Student: Which surface does this nanobody cover on its target, the MIP18 family-like domain-containing protein from Candidatus Micrarchaeota?

Target: MLTKKDVVDVLMGCKDPELDADIVNLGLIYGISIAEGKDVKVTLTMTSAMCPVTSLILADAQLRLEGLPGVGKVELDLVWDPMWNPDMMSDELKYRNT

Starting nanobody: QVQLQESGGGLVQAGGSLRLSCTASGRPYSIYEMGWFRQAPGKEREFVATVNLLIDDEDYADSVKGRFTISRDNAKNTVYLQMNSLKPEDTAVYYCAASKFPVGDGEDYYDYWGQGTQVTVSS

This is the structural model for those sequences.
């Protein structure tokens, strides 16, 4: 059966190419649900509604999640509430150049 | 930065109920999930339940489904674990944990831990 950890581990491989950081550490993943141990839904956002690489990030995430052993349906749900802000980034990412 | 304080543990007879509380203080504004893990003597720590603070999803270990309920009070930065129909095998130290990621049972991703509260269920 798939776990939320399995999903998070995969999504840490998905990078925002403009920020050179993965979408998990950026704080873009708001939630994960797994139905029947296989059907994955990820609720996520972007740093802004005007993000030019949104479709690339979503496609990368979709493909990586579809590669999980035993995965069923994969759904990405792009949301804007709550709105992302920089405080949602991990401490590691926020302070990487200090 | 974030401190977690558990309360509500104790001794209870089998079939009884307890309610655990965990209050987050310090700078809790970037916490995505809070939840409970437990460790019985001689065993590894195991996942019990979590709640996602952004989208209000709940997740439970199979061993506690239908008996335990996680809930929260956002005004108090507190989560609760209502434990009903307790069994001797529920005896453990219960730890509150918090994460900046929606990780569910992913213990290694929890950054903040309380000191634990003892729950003892007598037969």
């Amino acid at each position: 059966m798939l776990t939320k950890k399995d999903v998070v581990d995969v999504l840490m491989g998905c990078k925002d190419p403009e920020l050179d950081a993965d979408i998990v550490n950026l704080g873009l993943i708001y939630g994960i649900s797994i139905a029947e141990g296989k059907d994955v839904k990820v609720t996520l956002t972007m740093t802004s509604a005007m993000c030019p690489v949104t479709s690339l990030i979503l496609a990368d995430a979709q493909l990586r999640l579809e590669g999980l052993p035993g995965v069923g349906k994969v759904e990405l749900d792009l949301v804007w509430d709550p709105m992302w802000n920089p405080d949602m980034m991990s401490d590691e990412l926020k302070y990487r150049n200090t | 930065q974030v401190q977690l304080q558990e309360s509500g543990g104790g001794l209870v007879q089998a079939g009884g109920s307890l309610r655990l509380s965990c209050t987050a203080s310090g700078r809790p504004y970037s916490i995505y999930e809070m939840g409970w893990f437990r460790q019985a003597p001689g065993k590894e720590r195991e996942f019990v339940a979590t709640v996602n603070l952004l989208i209000d999803d709940e997740d439970y270990a199979d061993s506690v489904k239908g008996r335990f309920t996680i809930s929260r009070d956002n005004a108090k930065n507190t989560v609760y674990l209502q434990m009903n129909s307790l069994k001797p095998e529920d005896t453990a130290v219960y730890y509150c944990a918090a994460s900046k990621f929606p990780v569910g049972d992913g213990e290694d991703y929890y950054d903040y831990w309380g000191q634990g509260t003892q729950v003892t269920v007598s037969s």

Tutor: It covers a strand and the neighbouring loop and helices. With each chain numbered sequentially, not by an antibody scheme, binder Y32 in CDR1 and N52, L54 and I55 in CDR2 gather around target Y30. In CDR3, P102 lies along target I29 to I32, F101 meets target V24, and Y109 reaches the target helix bearing K5, V8 and D9. All structures and outcomes here come from comparing computed predictions, not from measurement.

Student: Does D111K undermine what the starting design already does well?

Tutor: No, it is predicted to build on it. Neither aspartate nor lysine at this CDR3 position keeps a steady contact with the target. Binder F101 gains packing against target M12, so the effect may be indirect, but the contacts leave the cause unclear. D111K carries forward.

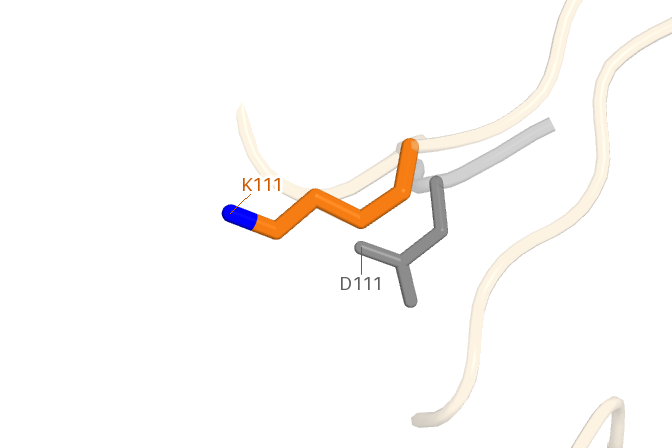
D111K is shown with the old side chain gray and the new one orange; target residues, blue in close-ups, are too distant to appear here. Only one of the repeated predictions is pictured each time, with dashes for its possible hydrogen bonds; a bond that most other predictions lack is treated as absent in the text.

Student: Say we add I55V+D108E. Gain, loss, or no real change in binding?

Tutor: A predicted gain. In CDR2, I55 rests on target Y30, whereas the smaller valine only grazes target Y30, G31 and T43. In CDR3, D108 hardly reaches target K5, but the longer glutamate packs against it and forms a salt bridge, despite nearing the negative target D9. That extra reach plausibly helps, though neither mutation can be credited alone. Both stay.

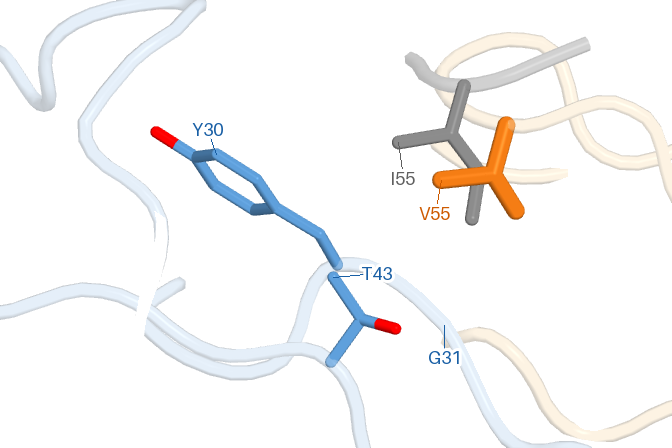
I55V is shown with target Y30, G31 and T43.

Student: Suppose V55K comes next. What happens to binding?

Tutor: It is predicted to weaken. Lysine exchanges valine's light contacts for packing on target T43. Elsewhere, binder S30 loses its hydrogen bond to the target D87 backbone, and binder F101 leaves target N25 and S90. A long, charged side chain may sit awkwardly against these strands. V55 remains.

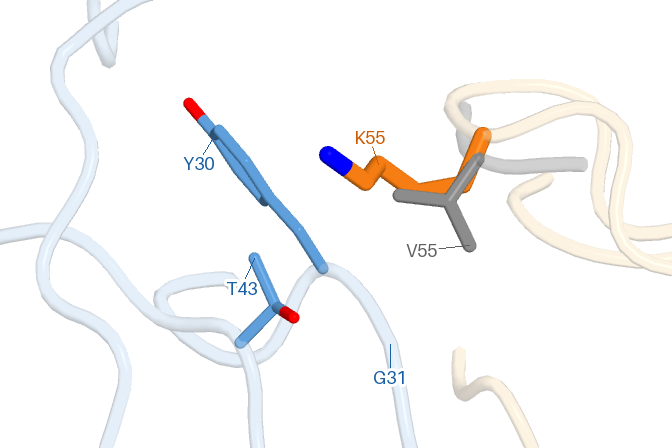
V55K appears beside target Y30, G31 and T43.

Student: Is F101Y expected to enhance or reduce affinity?

Tutor: It is expected to enhance it. Phenylalanine packs against target M12, V24, N25 and S90. Tyrosine keeps the V24 contact and hydrogen-bonds to N25, so its hydroxyl seems to suit a greasy patch with a polar rim. Binder Y29 also settles on target D87 and M88, although binder S30 and K100 lose hydrogen bonds. F101Y is kept.

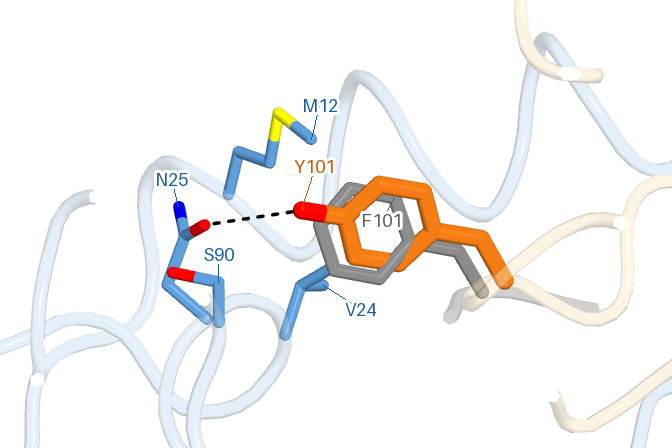
F101Y is shown with target M12, V24, N25 and S90.

Student: Where does P102F land relative to the best design so far?

Tutor: Far below it in the predictions. Proline fits against target I29, Y30, G31 and I32, while phenylalanine holds only I29 and Y30. Binder Y32 also loses its hold on target G27. Proline is compact and restricts the backbone, so it may both fit this surface and shape CDR3. P102 stays.

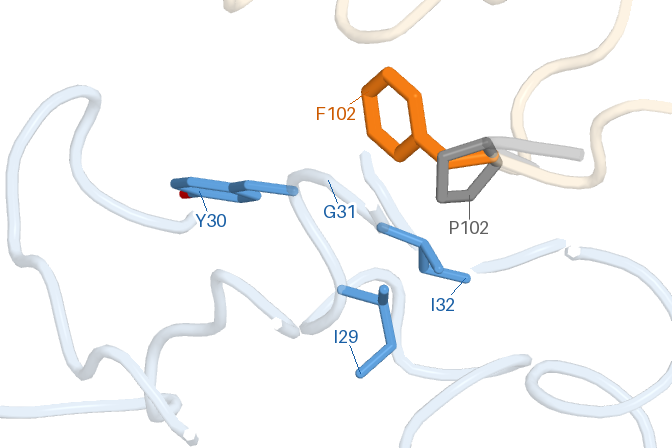
P102F appears with target I29, Y30, G31 and I32.

Student: Does D59T+E108D undermine the best design so far?

Tutor: Yes, it is predicted to undermine it severely. In CDR2, the salt bridge from D59 to target K4 becomes a hydrogen bond from threonine. Shortening binder E108 leaves it only brushing target K5. Weaker engagement of these adjacent lysines may explain the loss, but each mutation's share is unknown. Neither is kept.

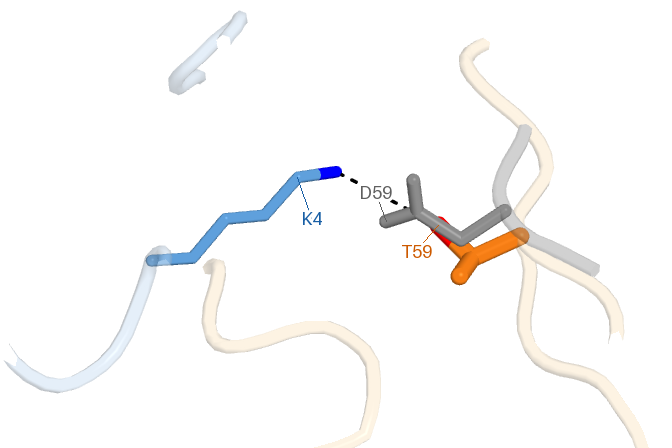
D59T is shown with target K4.

Student: Say we put in Y32N. Gain, loss, or no real change?

Tutor: No real change is predicted. Tyrosine packs against target G27, I29 and Y30 and hydrogen-bonds to the G27 backbone. Asparagine gives that up but bonds to the target Y30 backbone, suggesting that the ring is dispensable when a backbone bond remains. Y32 is retained.

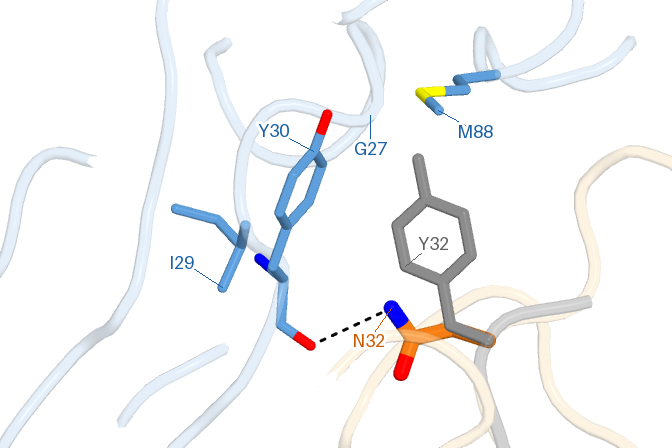
Y32N appears with target G27, I29, Y30 and M88.

Student: Should we expect V103W to raise or lower affinity?

Tutor: It is expected to lower it. This CDR3 valine touches target V8, and tryptophan reaches target V24, I29 and I32 as well. But the nanobody shifts, and its Y29 comes off target D87 and M88. The bulky ring apparently gains local contact at the expense of the overall fit. V103 stays.

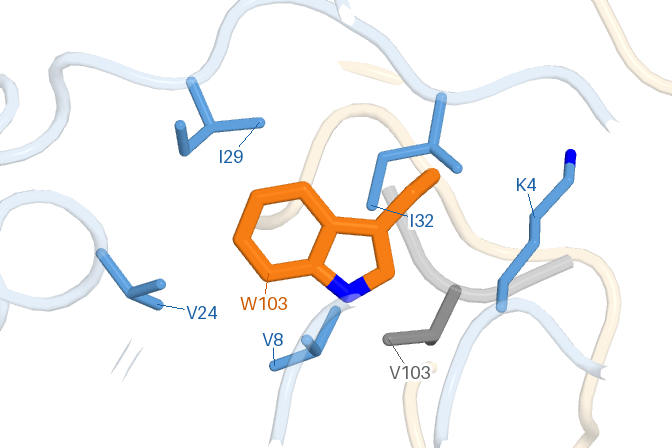
V103W is shown with target K4, V8, V24, I29 and I32.

Student: Where does K100Q fall against the best design so far?

Tutor: Above it, as modelled. This CDR3 lysine lies against target M88 and bonds to its backbone. Glutamine instead packs against target S90 and D91, bonding to the D91 backbone. New hydrogen bonds also join binder Y112 to target D91 and binder Y32 to the target M88 backbone. A neutral amide, able to donate and accept hydrogen bonds, may suit this polar stretch better. K100Q carries forward.

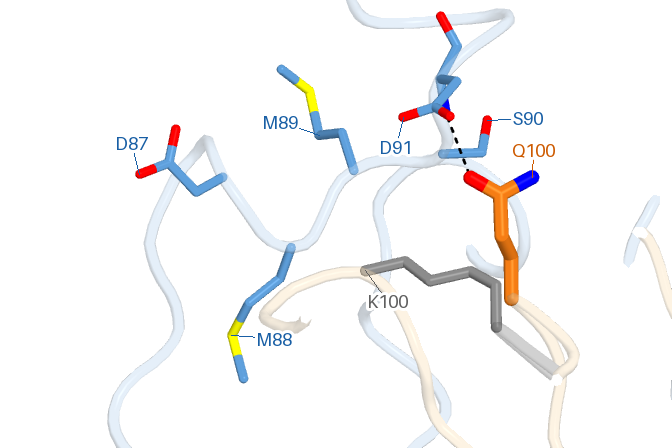
K100Q appears with target D87, M88, M89, S90 and D91.

Student: Does Y32R undermine what that design does well?

Tutor: No, the prediction is that it builds on it. Tyrosine packs against target G27 and Y30 and bonds to the backbone at target G27 and M88. Arginine drops the packing and bonds to the backbone at target G27 and I29, while binder V55 gains contact with target Y30. Arginine's several donor groups plausibly suit the carbonyls of this target loop. Y32R is kept.

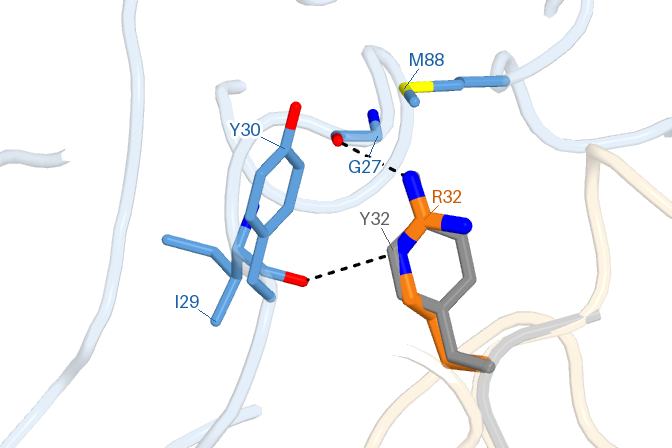
Y32R is shown with target G27, I29, Y30 and M88.

Student: Say we make E108G. Does binding gain, lose, or hold?

Tutor: It is predicted to hold. Glycine gives up both the packing and the salt bridge with target K5. That bridge therefore looks dispensable here, which cautions against crediting it for the earlier paired gain. E108 remains.

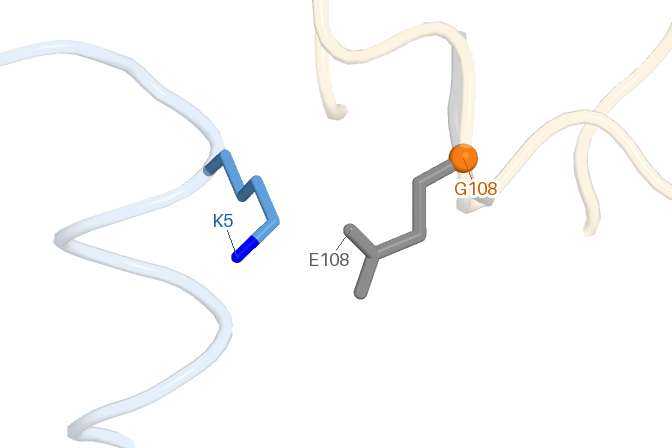
E108G appears beside target K5.

Student: Suppose the next step introduces D57Q. What happens to binding?

Tutor: Probably little, by the prediction. This CDR2 aspartate forms a salt bridge with target K4. Glutamine instead lies against target G31 and I32 and bonds to the I32 backbone, while binder D59 gains packing on target K4. The exchange seems about even, and D57 stays.

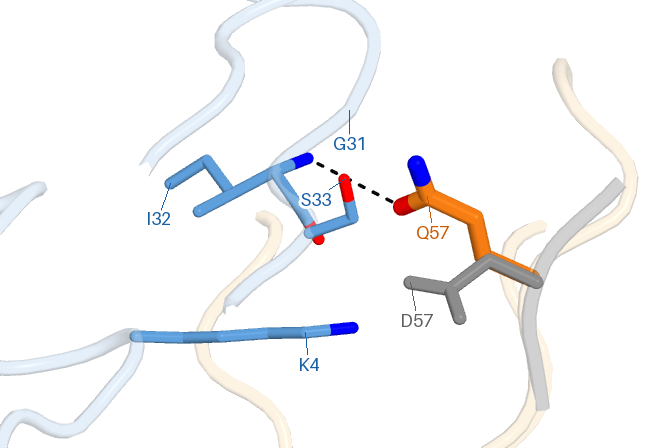
D57Q is shown with target K4, G31, I32 and S33.

Student: Is Y109N expected to enhance affinity or reduce it?

Tutor: It is expected to do neither. Tyrosine spans target K5, D9 and M12 and hydrogen-bonds to D9, whereas asparagine keeps only K5. Binder D59 loses its salt bridge to target K4, but binder E33 forms one. The contacts don't explain why losing the ring costs so little. Y109 is retained.

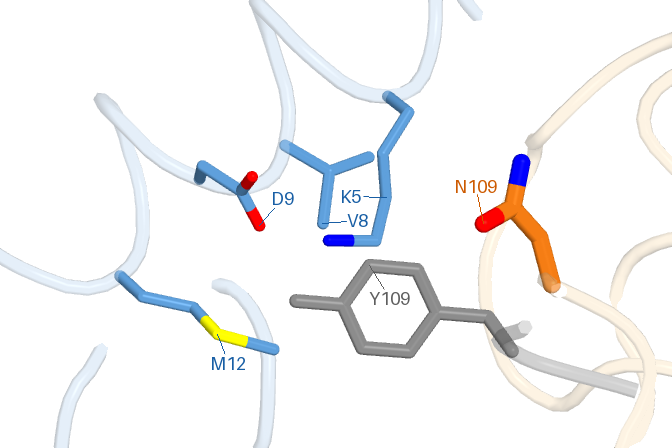
Y109N appears with target K5, V8, D9 and M12.

Student: Where does Y29L land relative to the best design so far?

Tutor: On par, as computed. In CDR1, tyrosine covers target N85, D87 and M88, and leucine still covers D87 and M88. A medium-sized hydrophobic side chain seems sufficient here. Y29 remains.

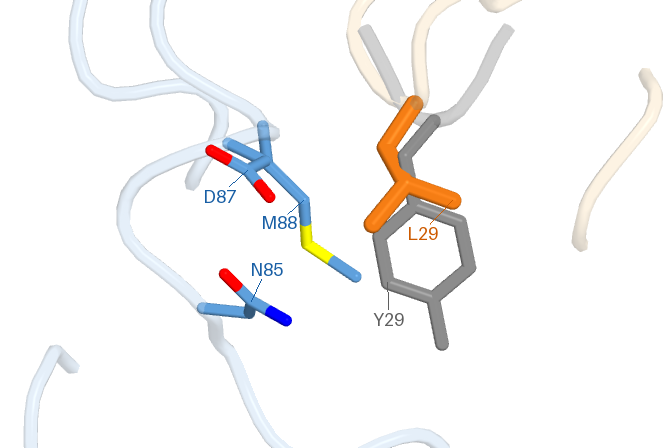
Y29L is shown with target N85, D87 and M88.

Student: Does P102R undermine what already works?

Tutor: Yes, the predicted loss is large. Proline now nestles against target V8, I29, G31 and I32. Arginine trades that for packing on target Y30 and hydrogen bonds to the target I29 and Y30 backbone, while binder R32 loses its own bond to target I29. As with phenylalanine, a larger, more flexible residue seems unable to reproduce proline's fit. P102 stays.

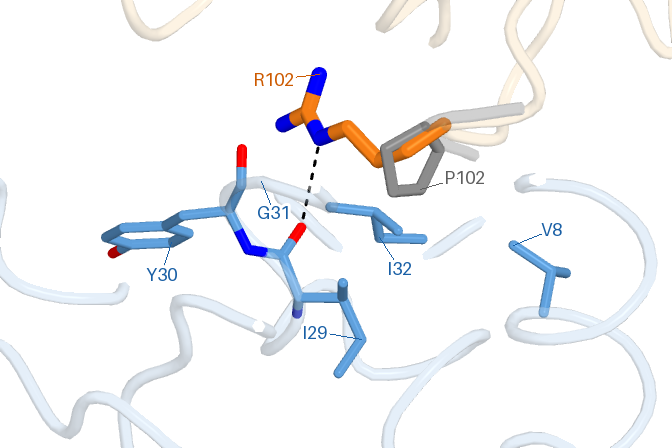
P102R appears with target V8, I29, Y30, G31 and I32.

Student: Say we introduce D57Y. Gain, loss, or no real change?

Tutor: No real change in predicted binding. The salt bridge to target K4 gives way to packing along target G31, I32 and S33 and a hydrogen bond to target T43. As with glutamine, strand contacts appear to offset the lost charge pair. D57 is retained.

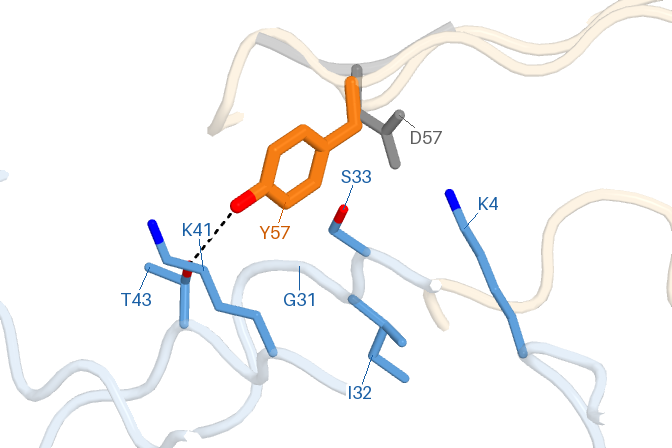
D57Y is shown with target K4, G31, I32, S33, K41 and T43.

Student: Which design is best overall?

Tutor: The one carrying Y32R+I55V+K100Q+F101Y+D108E+D111K. It is predicted to bind far better than the start, and its interface is modelled with confidence.

Final nanobody: QVQLQESGGGLVQAGGSLRLSCTASGRPYSIREMGWFRQAPGKEREFVATVNLLVDDEDYADSVKGRFTISRDNAKNTVYLQMNSLKPEDTAVYYCAASQYPVGDGEEYYKYWGQGTQVTVSS

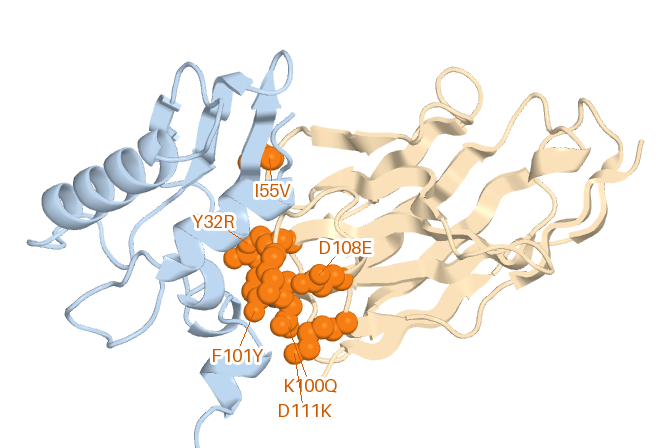
The whole final complex is shown with the target pale blue, the binder pale orange and the side chains that differ from the start as orange spheres.

Student: So what does this target want from a binder?

Tutor: At the centre, the predictions favor a compact proline at binder 102 against target I29 to I32, with valine rather than tryptophan at 103. Around it they favor hydrogen bonding: arginine at 32 for the target G27 and I29 backbone, glutamine at 100 for target D91, and tyrosine at 101 for target N25 and the hydrophobic patch beside it. They also favor lysine over aspartate at 111, without a direct contact.

An acidic partner for target K4, such as binder D59, looks worth keeping, though its contribution is never isolated. Binder positions 29, 57, 108 and 109 tolerate the single mutations tried. The predictions argue against large side chains at 102 or 103, lysine at 55, and weakening the contacts with target K4 and K5 together.